# Nanobody design against mitochondrial glutaredoxin-2

The target is mitochondrial glutaredoxin-2 from Eleutherozoa, a small glutathione-dependent redox protein.

Target sequence: MASAARQLVKELITKNKVMVFSKSYCPFCMQAKSVLRQAGVQDMGVMELEQRSDGNTIQSIVKEMTGNSTVPSVFIDHKFVGGSSDVQDKFDSGELSRLLQQLGIVKQDA

Starting nanobody (VHH) sequence: QVQLQESGGGLVQAGGSLRLSCAVSGITKKFAVMYWYRQAPGKQRELVAIIFMDVSTAYADSAKGRFTISRDNTKNTVYLQMDNLKPEDTAVYYCNANHPTGDYWGQGTQVTVSS

Predicted starting complex, target first:
Amino acid sequence: MASAARQLVKELITKNKVMVFSKSYCPFCMQAKSVLRQAGVQDMGVMELEQRSDGNTIQSIVKEMTGNSTVPSVFIDHKFVGGSSDVQDKFDSGELSRLLQQLGIVKQDA
Amino acid sequence: QVQLQESGGGLVQAGGSLRLSCAVSGITKKFAVMYWYRQAPGKQRELVAIIFMDVSTAYADSAKGRFTISRDNTKNTVYLQMDNLKPEDTAVYYCNANHPTGDYWGQGTQVTVSS
């Protein structure tokens, strides 16, 4: 159960080029997802923690893995990037678009 | 201030083994998510392995069963044990630290696997 949830978290992070652990009602989570889509991300992994019976366990595992106790927790190219403010900062500076293009994630119609 | 220094690369015959090291300095907390990436000529940089702050690990499909990431917090060092090496493992290997203070990369170490 905790071991299975930990395995799921690791698989999501390694199998998705962009992965967001989210709560669907959270404005910061909405903002982070919106910024990523605006930057051109089409194939975004998202887990809405409040919609899962193991959501609190998963959030705790992400905290143990990264030190981030809040949502969203955003991973780009399998690396922990941070939360909403971190994603926004990268977008505002142009770094996010540059990173996504460099990694081949940017959709052609962005 | 924060520095990552890879070592342990080199030339090895196919089927052989190497152990890469990444010495980390300048981080005031030992808690960071640590990564190994590799980049072959003309290819995109790709994930090899992750070690999280709780010391759990994850691997790219290409590394599973052959590579092992570990860390020694007393030496502030991350390792990548690479076994059963193949020519397609030839690349520059980079360590990366994702820390609340920033995202830090080493200079890379060359691994060349001859047939």

The target site spans helical residues (Arg6, Lys10, Ile13 to Lys15, Glu64 to Thr66, Gln102 and Leu103), a strand (Lys79 to Val81) and loop residues (Gly67, Asp77, His78 and Gly104). Numbering is sequential along each chain and follows no antibody scheme.

All structures here are predicted, and the binding outcomes are computed from them, not measured. Each design makes a substitution in the baseline, the best nanobody so far, and is compared with it. The first baseline is the starting nanobody, which has no reliably modelled position on the target.

## 1. I50L

I50L, in CDR2, reduces predicted binding. Leucine keeps the size and hydrophobicity of isoleucine but branches farther from the backbone. Neither version docks reliably, so contacts cannot explain the difference, and Ile50 stays.

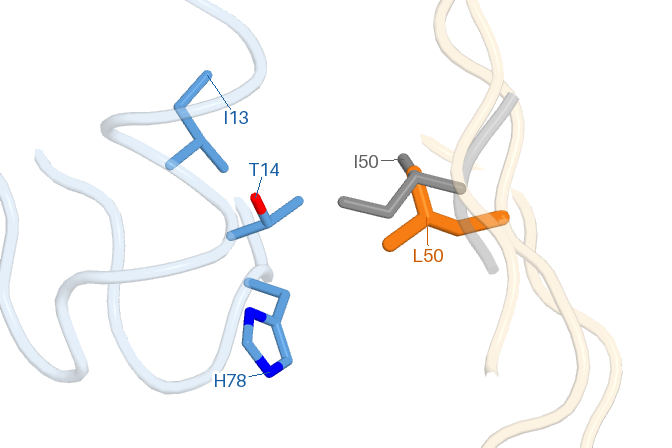
I50L near target Ile13, Thr14 and His78, with the old side chain gray, the new one orange and target residues blue. Dashes in these pictures mark polar contacts in a single prediction; the text follows the consensus of the predictions, so the two can differ.

## 2. F52R

The CDR2 substitution F52R is computed to be unfavorable. It exchanges an aromatic ring for a flexible, positively charged side chain. Losing hydrophobic surface may be the cost, but the placement is uncertain before and after. Phe52 is retained.

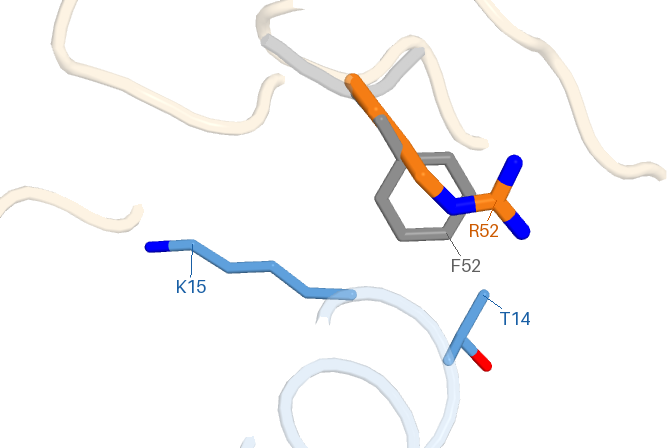
F52R near target Thr14 and Lys15, with the old binder laid onto the new pose.

## 3. Y35K

With Y35K in CDR1, predicted binding is reduced. Lysine brings a positive charge and lacks tyrosine's flat packing surface. Neither complex is defined well enough to show which change matters, and the baseline keeps Tyr35.

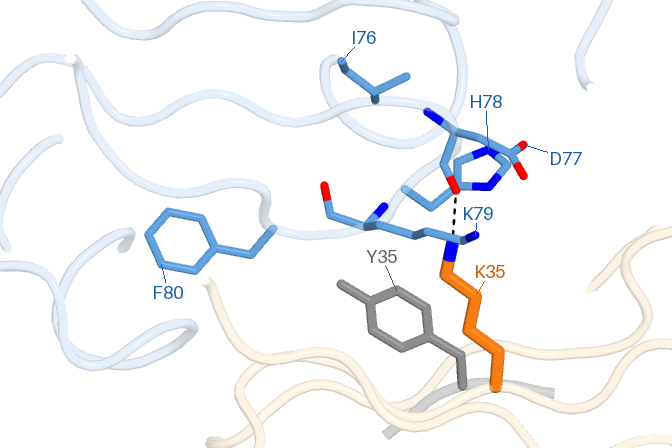
Y35K beside the target stretch from Ile76 to Phe80.

## 4. F52I

F52I returns to CDR2 and reduces predicted binding. The position remains hydrophobic, yet the nanobody still finds no dependable pose. Since arginine and isoleucine both fall short of phenylalanine, the ring's size or shape may matter. Phe52 remains.

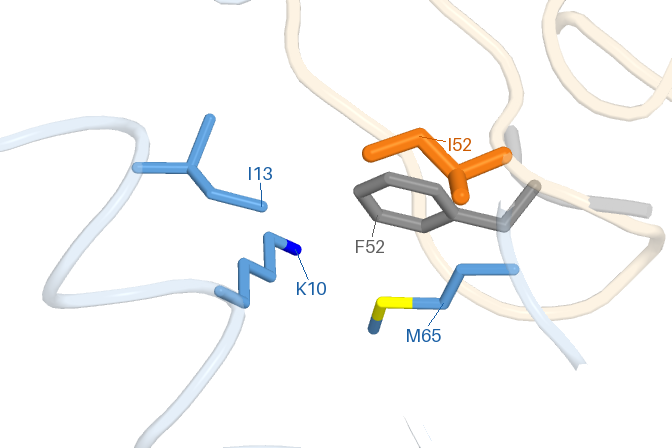
F52I with target Lys10, Ile13 and Met65.

## 5. S56F

Placing phenylalanine in CDR2 through S56F is computed to be unfavorable. A small polar residue becomes a bulky hydrophobic one, which needs room to pack. Both models are too uncertain to show whether that room exists, and Ser56 is kept.

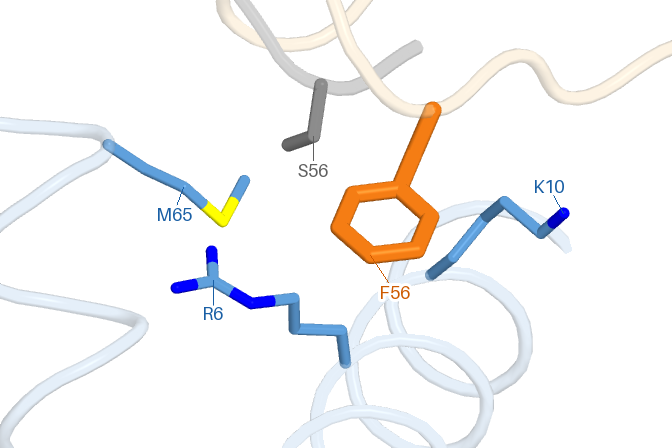
S56F with target Arg6, Lys10 and Met65.

## 6. N98M

For N98M, in CDR3, predicted binding is reduced. Methionine gives up an amide that can donate and accept hydrogen bonds. With docking unresolved in both versions, no particular lost bond can be blamed. The baseline retains Asn98.

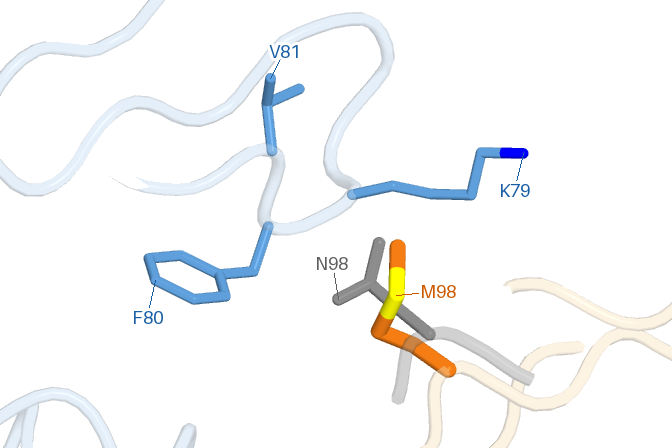
N98M beside target Lys79, Phe80 and Val81.

## 7. D103R

D103R reverses a charge in CDR3 and is computed to be unfavorable. The site has several basic residues, so added positive charge may suit it poorly, though neither model supplies trustworthy contacts to check this. Asp103 stays.

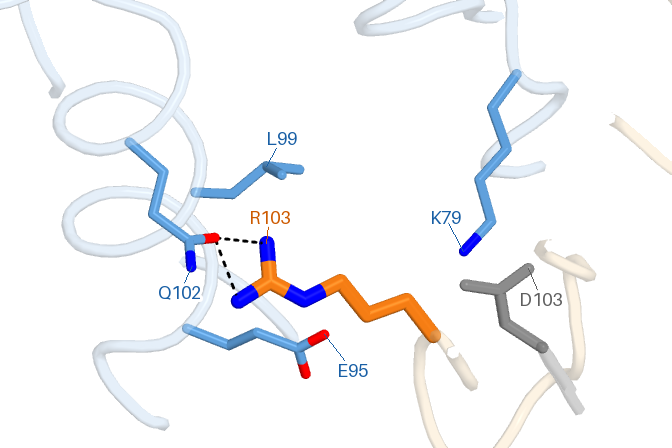
D103R with target Lys79, Glu95, Leu99 and Gln102.

## 8. M53Y

Under M53Y, in CDR2, predicted binding is reduced. A slender, flexible side chain gives way to a broad, rigid ring. The complex remains poorly defined, leaving the cause open, and Met53 is retained.

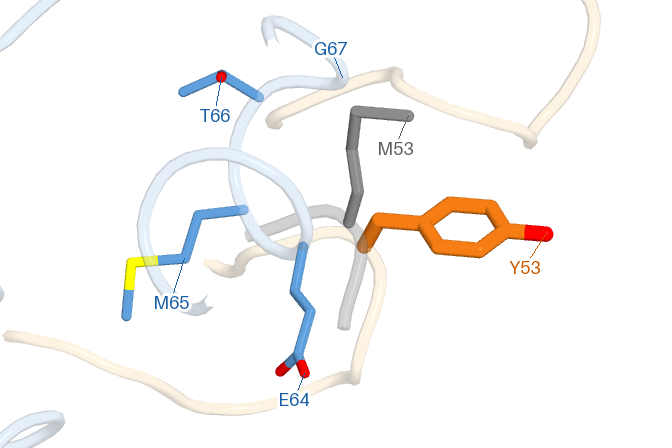
M53Y beside target Glu64, Met65, Thr66 and Gly67.

## 9. T101G

With T101G in CDR3, predicted binding is improved. The nanobody now has a credible pose, although Gly101 itself makes no consistent contact with the target. Glycine allows backbone angles that threonine resists, so it may help the loop adopt a shape compatible with docking. T101G enters the baseline.

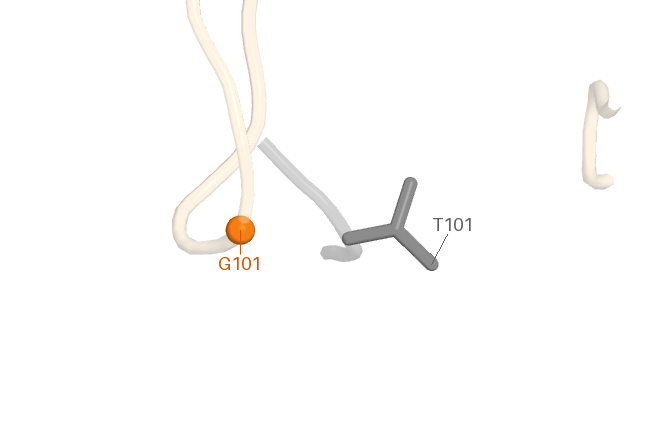
T101G, with no target residue close enough to be drawn.

## 10. F31K

The CDR1 substitution F31K is computed to be favorable. Neither phenylalanine nor lysine keeps in contact with the target, but elsewhere binder Met53 gains packing against target Gly67. The benefit appears indirect, perhaps from a shift in how the loops sit. F31K is carried forward alongside T101G.

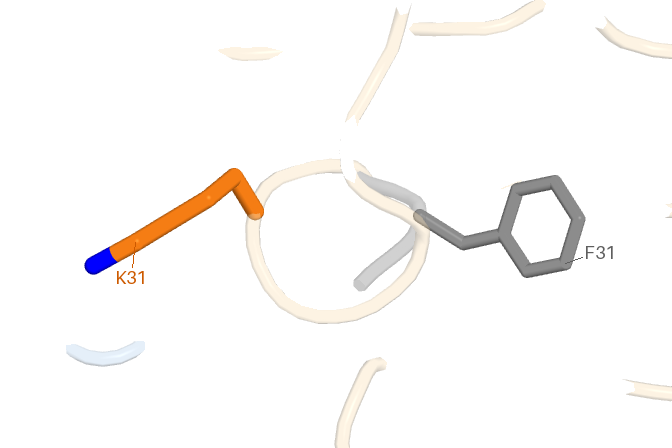
F31K, with the old binder laid onto the new pose and no target residue close enough to be drawn.

## 11. S56Y

S56Y, in CDR2, sharply reduces predicted binding. Binder Ser56 only grazes target Arg6, Lys10 and Met65, and with tyrosine in its place the pose is no longer reliable. Phenylalanine also fares poorly here, which suggests that a large ring crowds this spot. Light contact need not mean spare room, and Ser56 stays.

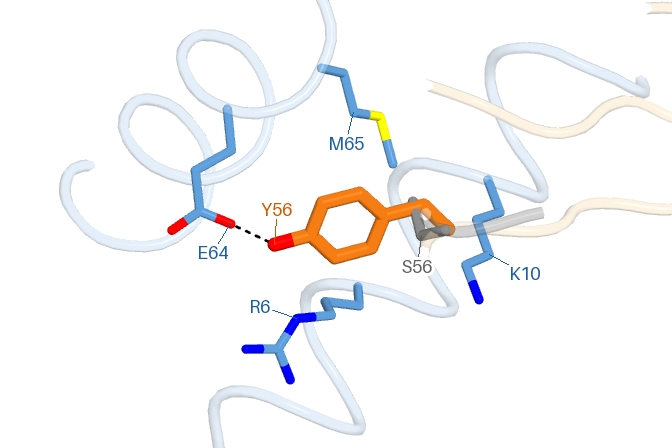
S56Y with target Arg6, Lys10, Glu64 and Met65.

## 12. D54N

Neutralizing a CDR2 charge with D54N is computed to be unfavorable. Binder Asp54 forms a salt bridge with target Arg6, while lying close to the like charge of target Glu64. Asparagine keeps the backbone hydrogen bond with Glu64 and the packing on Glu64 and Met65, but removes both charge interactions.

Binder Ser56 also gains a hydrogen bond to target Lys10. The salt bridge seems to be worth more than that bond and the relieved repulsion together, and Asp54 is kept.

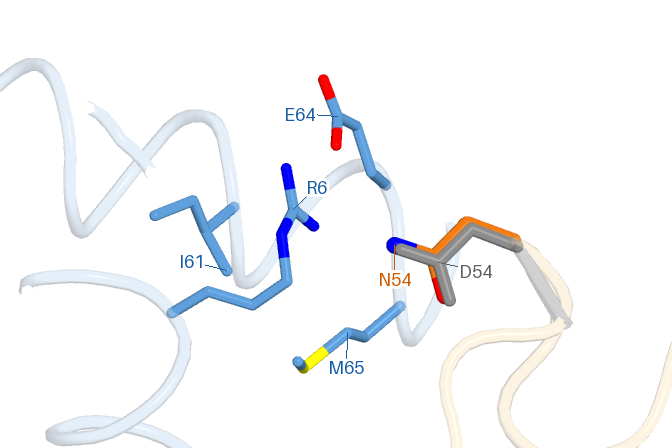
D54N with target Arg6, Ile61, Glu64 and Met65.

## 13. Y35P

With Y35P in CDR1, predicted binding is greatly reduced. Binder Tyr35 hydrogen-bonds to the backbone of target His78 and packs against His78 and Lys79, whereas the proline variant has no dependable placement. Proline lacks the ring's reach and its hydroxyl, and may also distort the nanobody's backbone. Tyr35 remains.

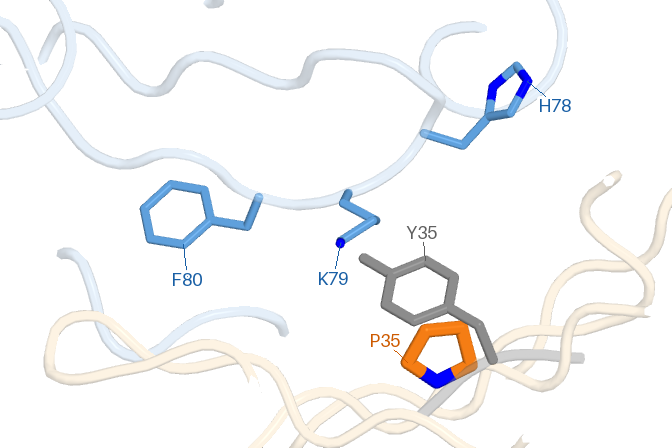
Y35P beside target His78, Lys79 and Phe80.

## 14. P100R

P100R, in CDR3, is computed to be strongly favorable. Binder Pro100 packs against target Phe80, Val81 and Gly82, while arginine only brushes Phe80.

The gains lie elsewhere. Binder Val33 now packs on target Thr66, framework Tyr37 hydrogen-bonds to target Lys79, and binder Asn98 hydrogen-bonds to the backbone of target Phe80. In exchange, Lys79 loses its packing with Asn98 and its salt bridge with binder Asp103. Removing proline's constraint may let the loop and its neighbors settle better, since arginine contributes little directly. P100R joins the baseline.

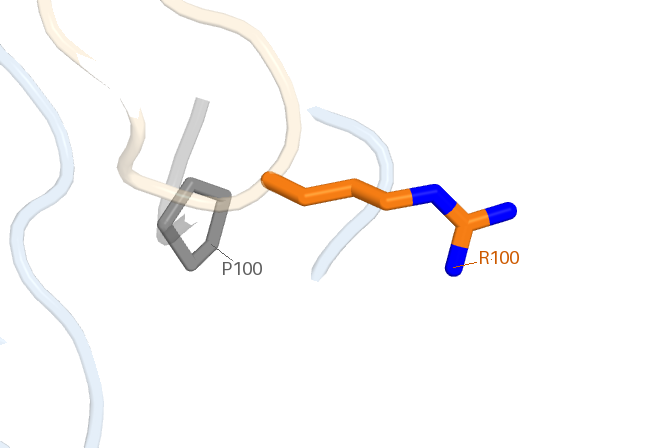
P100R, with the old binder laid onto the new pose and no target residue close enough to be drawn.

## 15. Y35R

For Y35R in CDR1, predicted binding is much reduced. Arginine preserves the hydrogen bond to the target His78 backbone and the packing on Lys79, but no longer packs on His78. Binder Tyr37 also loses its hydrogen bond to Lys79.

New contacts do not compensate: binder Asn98 packs on target Lys79, and binder Arg100 hydrogen-bonds to target Asn68 and packs on Phe80. Lysine, proline and arginine all do worse than tyrosine, pointing to the aromatic ring as the useful feature. The baseline keeps Tyr35.

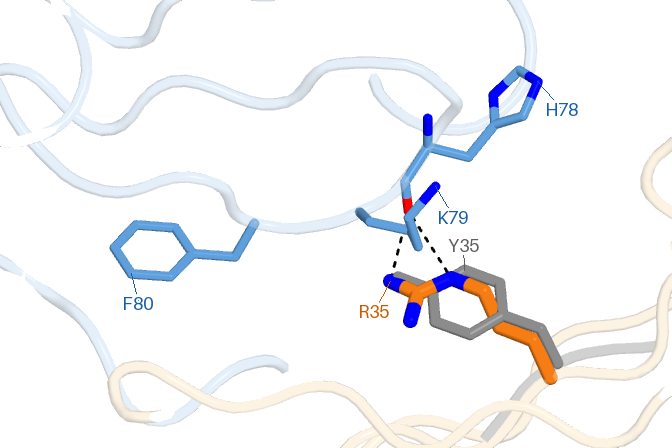
Y35R beside target His78, Lys79 and Phe80.

## 16. M53I

The CDR2 substitution M53I is computed to be strongly unfavorable. Isoleucine retains the backbone hydrogen bond with target Met65 and packs on Met65 and Thr66, but loses the contact with Gly67.

Binder Val33 also leaves target Thr66, and target Lys79 loses its hydrogen bond with binder Tyr37 and its packing with binder Asp103. An Asp103 salt bridge to Lys79 and a bond from binder Tyr35 to the target Phe80 backbone appear without making up the loss. Given the tyrosine result too, methionine's long, unbranched shape probably suits this surface. Met53 stays.

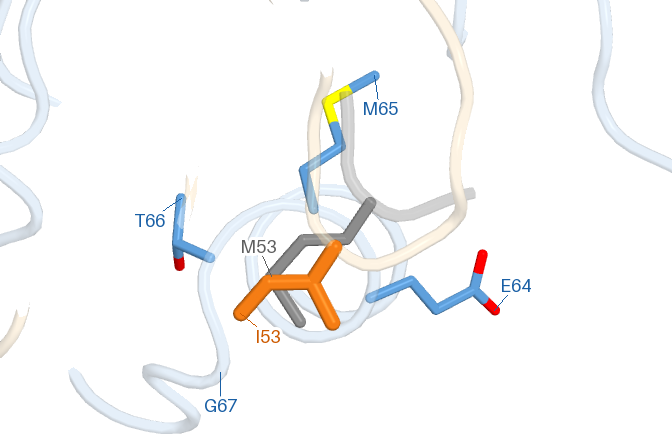
M53I beside target Glu64, Met65, Thr66 and Gly67.

## The resulting nanobody

The best design is F31K+P100R+T101G, from design 14. Its predicted binding is greatly improved over the start, and its interface is modelled with confidence.

Final sequence: QVQLQESGGGLVQAGGSLRLSCAVSGITKKKAVMYWYRQAPGKQRELVAIIFMDVSTAYADSAKGRFTISRDNTKNTVYLQMDNLKPEDTAVYYCNANHRGGDYWGQGTQVTVSS

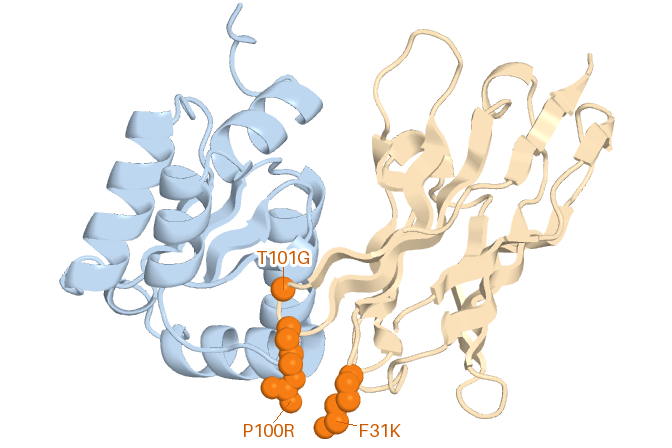
The final complex, with the target pale blue, the binder pale orange and side chains that differ from the start as orange spheres.

## What this target wants from a binder

On the helical side, the predictions favor an aromatic residue at binder position 52, packing on target Ile13, Met65 and Thr66. They also favor a flexible methionine at 53 lying along target Met65 to Gly67, an acid at 54 paired with target Arg6, and a small residue at 56. Binder Val33 adds packing on target Thr66, while binder Thr57 and Ala58 meet target Lys10.

Along target Asp77 to Phe80, the models favor polar side chains that reach the backbone. Binder Tyr35 bonds to His78, Tyr37 to Asp77 and Asn98 to Phe80, while binder Asn96 and Asp103 pack on Lys79. Framework Leu47 rests on target His78, and framework Arg45 and Asp61 form salt bridges with target Asp77 and Lys15, respectively, though none of these three is varied here.

The predictions also favor Lys31, Arg100 and Gly101 in the binder loops, where they barely contact the target, if at all, and probably act through loop shape. They disfavor bulky rings at 56, loss of the charge at 54, and replacing Tyr35 or Met53 with any residue tried. The case for keeping binder Ile50, Phe52, Asn98 and Asp103 is weaker, because their substitutions are assessed only without a reliable pose.